Biochemist: The site on this DUF3244 domain-containing protein is mostly beta strands, with greasy and polar side chains lying side by side. How does a nanobody cover the greasy ones while giving the polar ones partners to replace the water they lose?

The target sequence is: MKHFLCAIMMIFSLALFAKEKPINVEQSKEQQTIVDRSLGYSPYVTIDDNDVLRVYGEYSDNVTVVVFKNNNMVWSGYPSSTNNQCQEFTVTGLTKGINYTLYLNIDETTYIGNFVK

The starting nanobody is: DVQLVESGGGLVQPGGSLRLSCAASGRTFSAYSMGWFRQAPGKEREFIGAINQRNGFTMYALSEYGRFTISRDNSKNTLYLQMNSLRPEDTAVYYCAAIRQGSSASESGSYYWGQGTLVTVSS

Folding the sequences together gives this model.
Amino acid sequence: MKHFLCAIMMIFSLALFAKEKPINVEQSKEQQTIVDRSLGYSPYVTIDDNDVLRVYGEYSDNVTVVVFKNNNMVWSGYPSSTNNQCQEFTVTGLTKGINYTLYLNIDETTYIGNFVK
Amino acid sequence: DVQLVESGGGLVQPGGSLRLSCAASGRTFSAYSMGWFRQAPGKEREFIGAINQRNGFTMYALSEYGRFTISRDNSKNTLYLQMNSLRPEDTAVYYCAAIRQGSSASESGSYYWGQGTLVTVSS
């Protein structure tokens, strides 16, 4: 009974997984040097069909996100959950088909990317 | 409710400097991200930069990086924009805005704008 319920919950969770799409992010120009742009790290970032944004890489206590539509802030927050691979943000208020700009702070470093919902 | 009042705008010569202030009143601001925006005549509003009020980290979008610096004074609930090496193209109305962290801008009580302060850069 208990193992059967666990298997059902795992199967149900897998069926609910949304497809992740990568967001290409670059360190902001203010924080870049010419050398760093050619050799620097960027975090791996995705957003799925349920508007869960995932930031992969080394854990940090200081990760924040701001999302823009054109030139207006539409969402801001910090991770709603964290696992051993990524930190997650449950974004709200996004409209399908709209271009958004992502600003991602990891500690004192700012990364910027664009995505379509 | 939150109220935002910008000040410090005015007429300045090219190459000059200005420090804008955004005084925030009302609710506790540690729950908000705050930012600076500007709008020049006939152009769309432009994002300058923001600060996360919880941890104090700043982010900047502006191609004019290095000339503008965002800072804050938590004891006065005031956000600052230091502008150096000003150029005529920096002439605009400058606004501050606040969004409650974890909320959408479409939610009531989550997103606020000031009324703006005019900066004119001209000889």

Structural biologist: We can compare variants, making each from the best design so far. All structures and binding changes here are computed by a model that judges predicted interfaces, and none is measured. Numbering is sequential along each chain and follows no antibody scheme.

Biochemist: Is Y111->I, in the binder's CDR3, expected to enhance affinity or reduce it?

Structural biologist: It is expected to reduce it greatly. Y111 lies against target M73 and hydrogen-bonds to its backbone. With isoleucine, the binder cannot be placed reliably, so there are no new contacts to read. A short, branched side chain may be a poor substitute for a broad ring against methionine. Y111 stays.

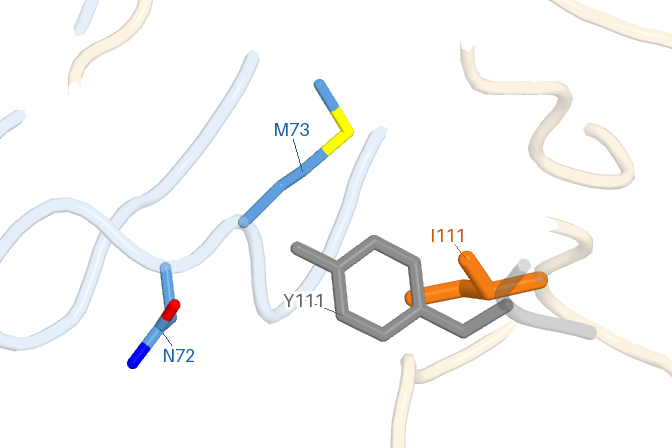
The Y111->I swap near target N72 and M73, with the old side chain gray, the new one orange and target residues blue. Each close-up shows one of several predicted models, with close polar atoms joined by dashes; only those that persist from model to model count as bonds in the text.

Biochemist: Does Q101->P, in the same loop, push affinity up or down?

Structural biologist: Down, by prediction. Proline still touches target Y78 but cannot make glutamine's hydrogen bond to it, and it may also constrain the loop. Binder N55 gains a hydrogen bond to target N62, and binder L62 meets target S28, apparently without making up the loss. Q101 stays.

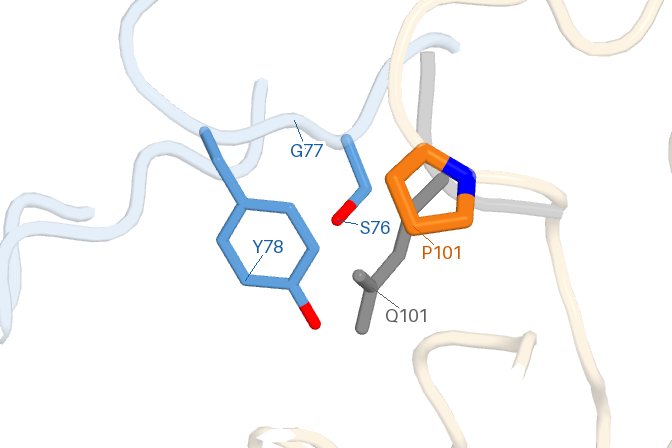
The Q101->P swap beside target S76, G77 and Y78.

Biochemist: Is the interaction likely to be reinforced by S33->F in CDR1?

Structural biologist: No, it is predicted to stay about as it is. Serine's hydrogen bond to target S76 gives way to packing against target T64 and V66. Meanwhile binder F37 loses target M73, and binder I99 loses target V74 and W75. The gains and losses seem to cancel, and the swap is not carried forward.

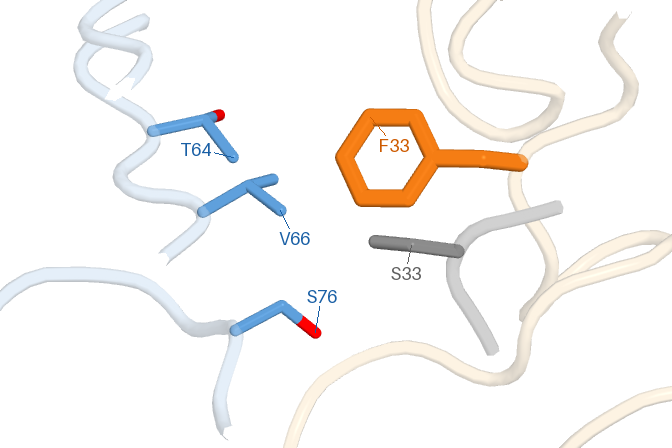
The S33->F swap with target T64, V66 and S76.

Biochemist: Should we expect A105->V in CDR3 to enhance binding or reduce it?

Structural biologist: Expect it to reduce binding. A105 rests against target V74, and their backbones share a hydrogen bond. The valine variant has no dependable predicted arrangement, but I suspect that backbones this close leave little room for a branched side chain. Alanine stays.

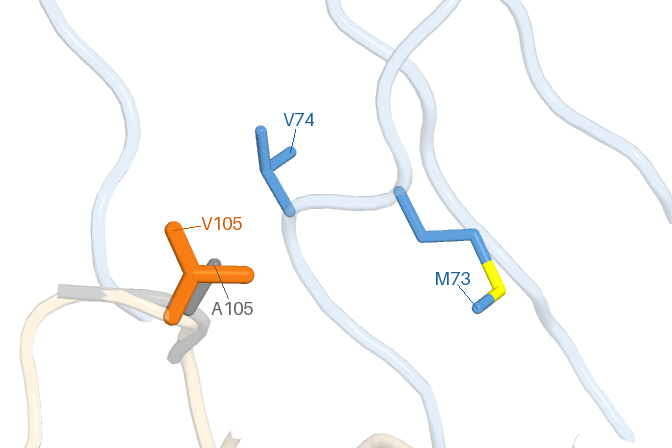
The A105->V swap beside target M73 and V74.

Biochemist: Which way does affinity move with M59->T + Q101->H, in CDR2 and CDR3?

Structural biologist: Down, in the model. M59 spans target V66, Y103, N105 and T110. Threonine keeps the Y103 contact and hydrogen-bonds to N105, but no longer reaches the others. Histidine at binder 101 lies along target S76, G77 and Y78, without the hydrogen bond to Y78. Either loss could be responsible, and neither swap is kept.

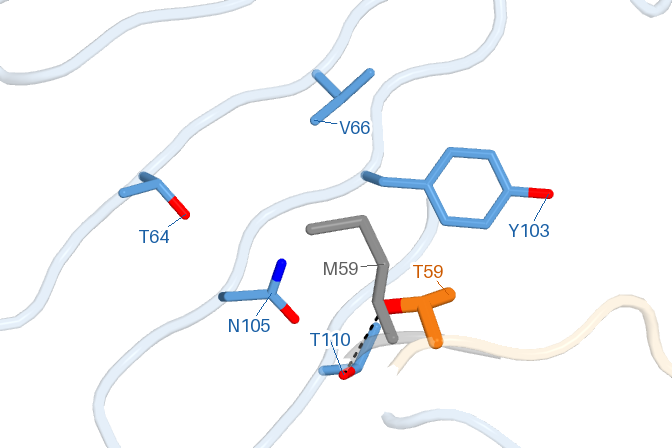
The M59->T swap with target T64, V66, Y103, N105 and T110.

Biochemist: Would A97->L, at the base of CDR3, reinforce the interaction?

Structural biologist: No, it is predicted to undermine it. A97 only grazes target M73, and with leucine the model settles on no clear binding position. A light contact need not mean there is a cavity to fill, and the larger side chain may crowd its neighbours. A97 stays.

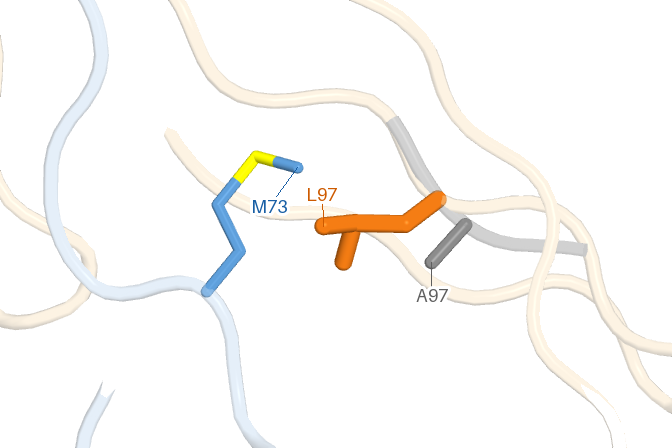
The A97->L swap near target M73.

Biochemist: Is G102->L in CDR3 expected to be affinity-enhancing or affinity-reducing?

Structural biologist: It is expected to be strongly reducing. G102 makes a backbone-to-backbone hydrogen bond with target S76, while the leucine variant yields no trustworthy complex. Glycine can approach closely and adopt backbone angles that other residues resist, which may be what this pairing needs. G102 stays.

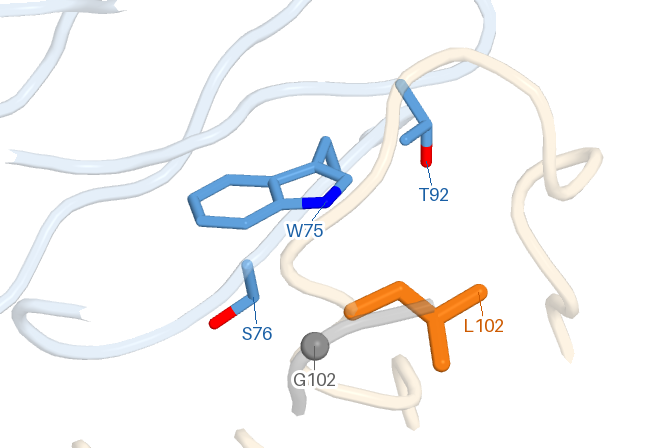
The G102->L variant laid onto the earlier design's pose, with target W75, S76 and T92.

Biochemist: I'd welcome your opinion on F57->S + Y111->F, in CDR2 and CDR3. Up or down?

Structural biologist: Neither direction, the prediction suggests. Binder 57 trades packing against target N62 and D107 for a hydrogen bond to target N105. Binder F111 keeps the contact with target M73 but loses the hydrogen bond, and binder E44 gains one to target N71. Set beside the isoleucine result, this suggests that the ring at 111 matters more than its hydroxyl, though the paired swaps could offset each other. Neither is kept.

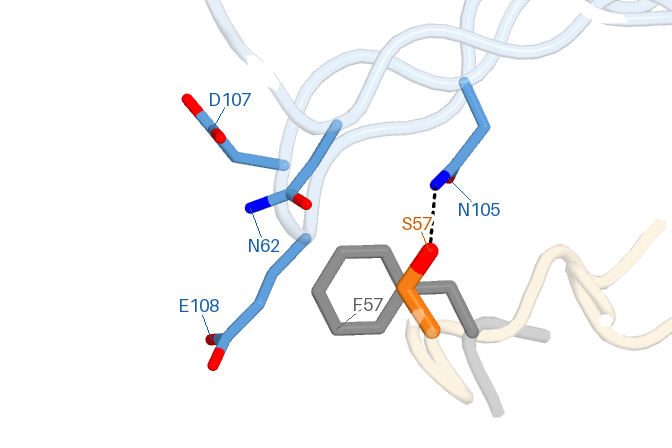
The F57->S swap with target N62, N105, D107 and E108.

Biochemist: Is I99->L in CDR3 likely to reinforce binding?

Structural biologist: Yes, predicted binding is stronger. Isoleucine touches target M73, V74 and W75, whereas leucine touches only M73 and W75, so the contacts alone don't explain the gain. Moving the branch one carbon away from the backbone may give a more comfortable fit on this hydrophobic patch. The L99 variant becomes the best design so far.

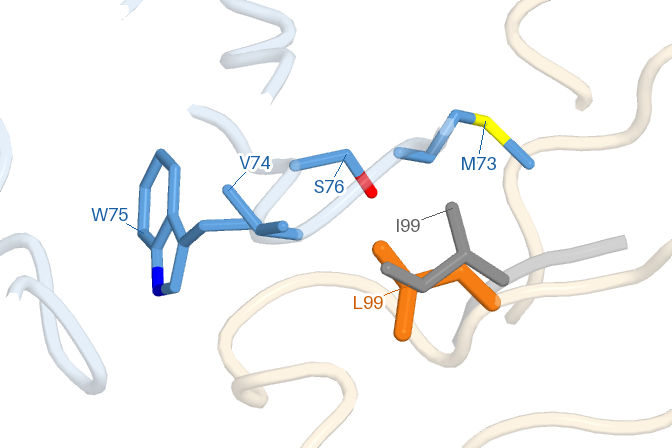
The I99->L swap with target M73, V74, W75 and S76.

Biochemist: On that background, does S33->T + Q53->W, in CDR1 and CDR2, enhance affinity or reduce it?

Structural biologist: It is expected to enhance it greatly. Threonine keeps the hydrogen bond to target S76 and, with an extra methyl group, also nestles against that residue. Binder 53 has no steady target contact as either glutamine or tryptophan, so any effect there may be indirect. Binder L62 also gains contact with target I112. This step cannot divide the credit between the swaps, and both are carried forward.

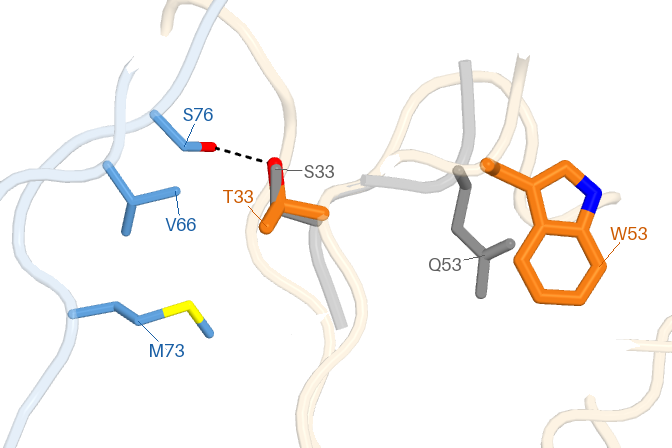
The S33->T + Q53->W swaps, with target V66, M73 and S76.

Biochemist: Does changing that new threonine, T33->D, send affinity up or down?

Structural biologist: Predicted affinity goes down. Aspartate still hydrogen-bonds to target S76 but loses the packing. Binder N52 also stops leaning on target Y78, although binder F37 gains target F68. Since serine and phenylalanine fare alike here, the hydrogen bond alone seems not to decide matters, and partly burying a charge may be the cost. T33 stays.

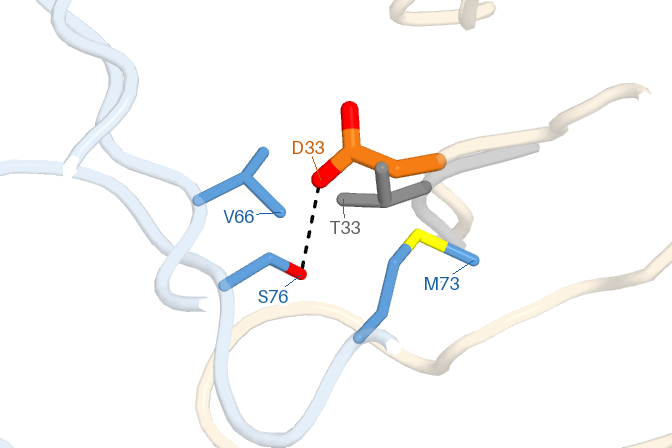
The T33->D swap with target V66, M73 and S76.

Biochemist: Is the interaction likely to be reinforced by N52->S + S104->D, in CDR2 and CDR3?

Structural biologist: No, the model has it undermined. Serine at 52 keeps the hydrogen bond to target Y78 but gives up asparagine's packing there. Aspartate at 104 keeps contact with target T92, adds a hydrogen bond to it and reaches target G93. Binder Q101 also gains target S76 and G77. The lost packing, or the cost of stripping water from aspartate, may outweigh those additions. Both swaps are dropped.

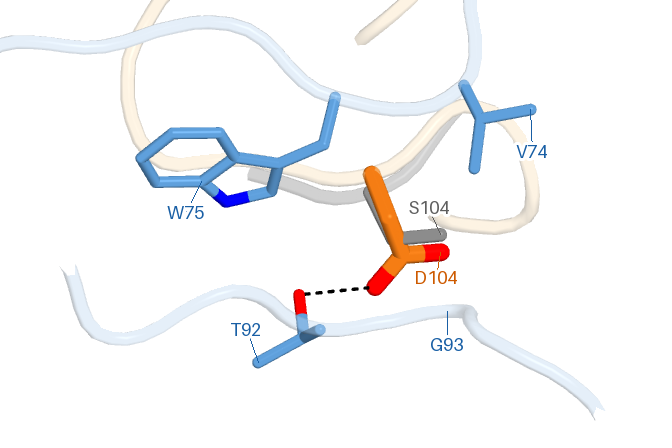
The S104->D swap with target V74, W75, T92 and G93.

Biochemist: Would F57->D in CDR2 be enhancing or reducing?

Structural biologist: It is expected to reduce affinity. In the best design so far, F57 lies across target N62, D107 and E108. Aspartate only brushes target N62 and N105, and binder T58 loses its backbone hydrogen bond to target T110. Serine is tolerated here in the earlier pair, so repulsion from the target's acidic loop is a more plausible cause than loss of the ring alone. F57 stays.

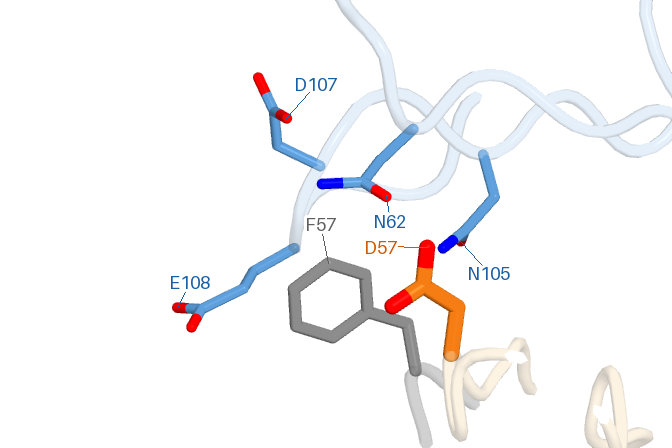
The F57->D swap with target N62, N105, D107 and E108.

Biochemist: Does S103->T in CDR3 move affinity either way?

Structural biologist: Neither way, as modelled. Both side chains merely skim target V74, W75, S76 and T92, so the added methyl seems to find little to grip or collide with. S103 stays.

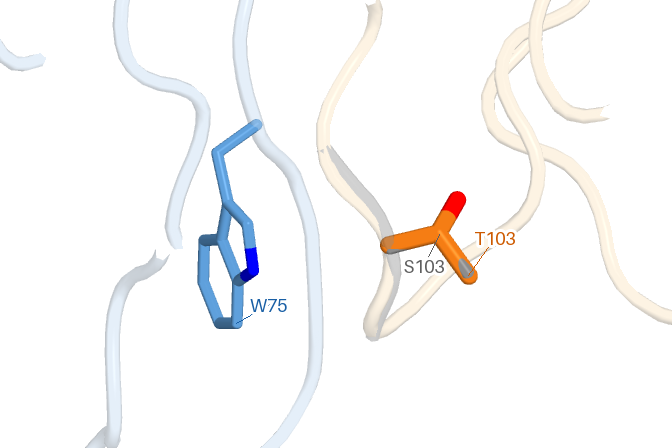
The S103->T swap near target W75.

Biochemist: Is F29->L in CDR1 likely to reinforce the interaction?

Structural biologist: Yes, it is predicted to. Neither residue makes steady contact with the target, but binder N55 gains a hydrogen bond to target Y78, and binder Q101 gains contact with target G77. Leucine may alter how the loops settle, though the contacts don't establish that. L29 joins the best design so far.

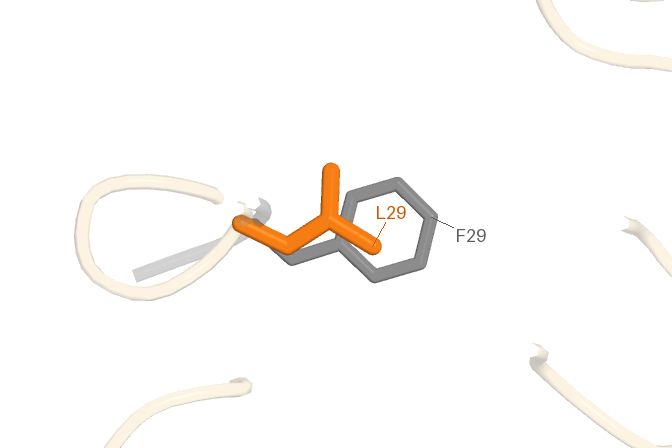
The F29->L swap, with no target residue close enough to be drawn.

Biochemist: Is M59->Y + E107->D, in CDR2 and CDR3, expected to enhance or reduce affinity?

Structural biologist: It is expected to reduce it sharply. Tyrosine keeps methionine's contacts with target V66, Y103 and N105 and adds a hydrogen bond to target T64. Binder 107 has no steady contact in either form. Binder F47 gains target N71, and binder F57 gains target N105. However, binder N52 loses its packing against target Y78, binder R54 its hydrogen bond to that tyrosine, and binder N55 its hydrogen bond to target N62. The rigid ring may displace CDR2, but the swap at 107 cannot be excluded as a cause. Neither is kept.

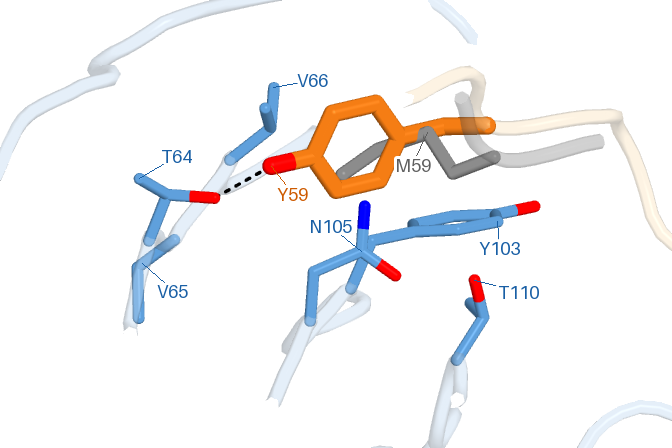
The M59->Y swap with target T64, V66, Y103, N105 and T110.

Biochemist: Which design ranks highest overall?

Structural biologist: The one carrying F29->L + S33->T + Q53->W + I99->L. Its predicted binding is far better than the starting design's, and its interface is modelled with confidence.

Its sequence is: DVQLVESGGGLVQPGGSLRLSCAASGRTLSAYTMGWFRQAPGKEREFIGAINWRNGFTMYALSEYGRFTISRDNSKNTLYLQMNSLRPEDTAVYYCAALRQGSSASESGSYYWGQGTLVTVSS

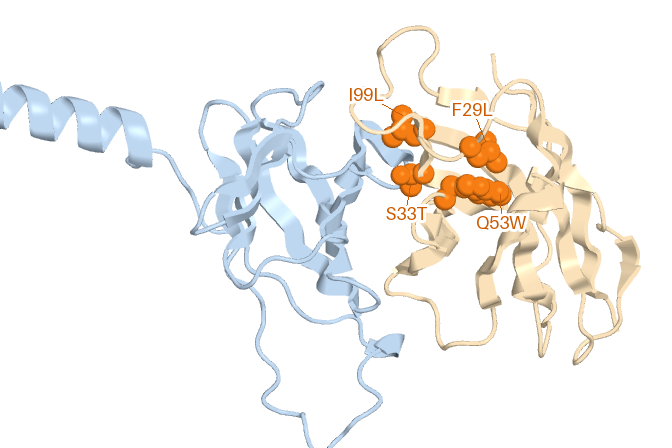
The whole final complex, with the target pale blue, the binder pale orange and the side chains that differ from the start as orange spheres.

Biochemist: What does this target want from a binder, then?

Structural biologist: The predictions favor a CDR3 that pairs its backbone with target V74 and S76 through small residues, A105 and G102. Around target M73, they favor leucine at binder 99, an aromatic ring at 111 and a small residue at 97. Target S76 suits a neutral threonine at binder 33, which both hydrogen-bonds and packs, while target Y78 is met by the binder's polar N52, R54, N55 and Q101.

Across the sheet, the favored design lays flexible M59 over target V66, Y103 and N105, with framework F47 against target F68 and Y103. It also carries L29 and W53 outside the direct contacts, though only L29 has a predicted benefit shown on its own.

The predictions argue against added bulk at binder 97, 102 and 105, proline at 101, isoleucine at 111 and aspartate at 33 or 57. Replacing M59 also looks risky, although that evidence comes from paired swaps. Finally, weigh each new hydrogen bond against what it disturbs, since several variants gain one and are still predicted to bind less well.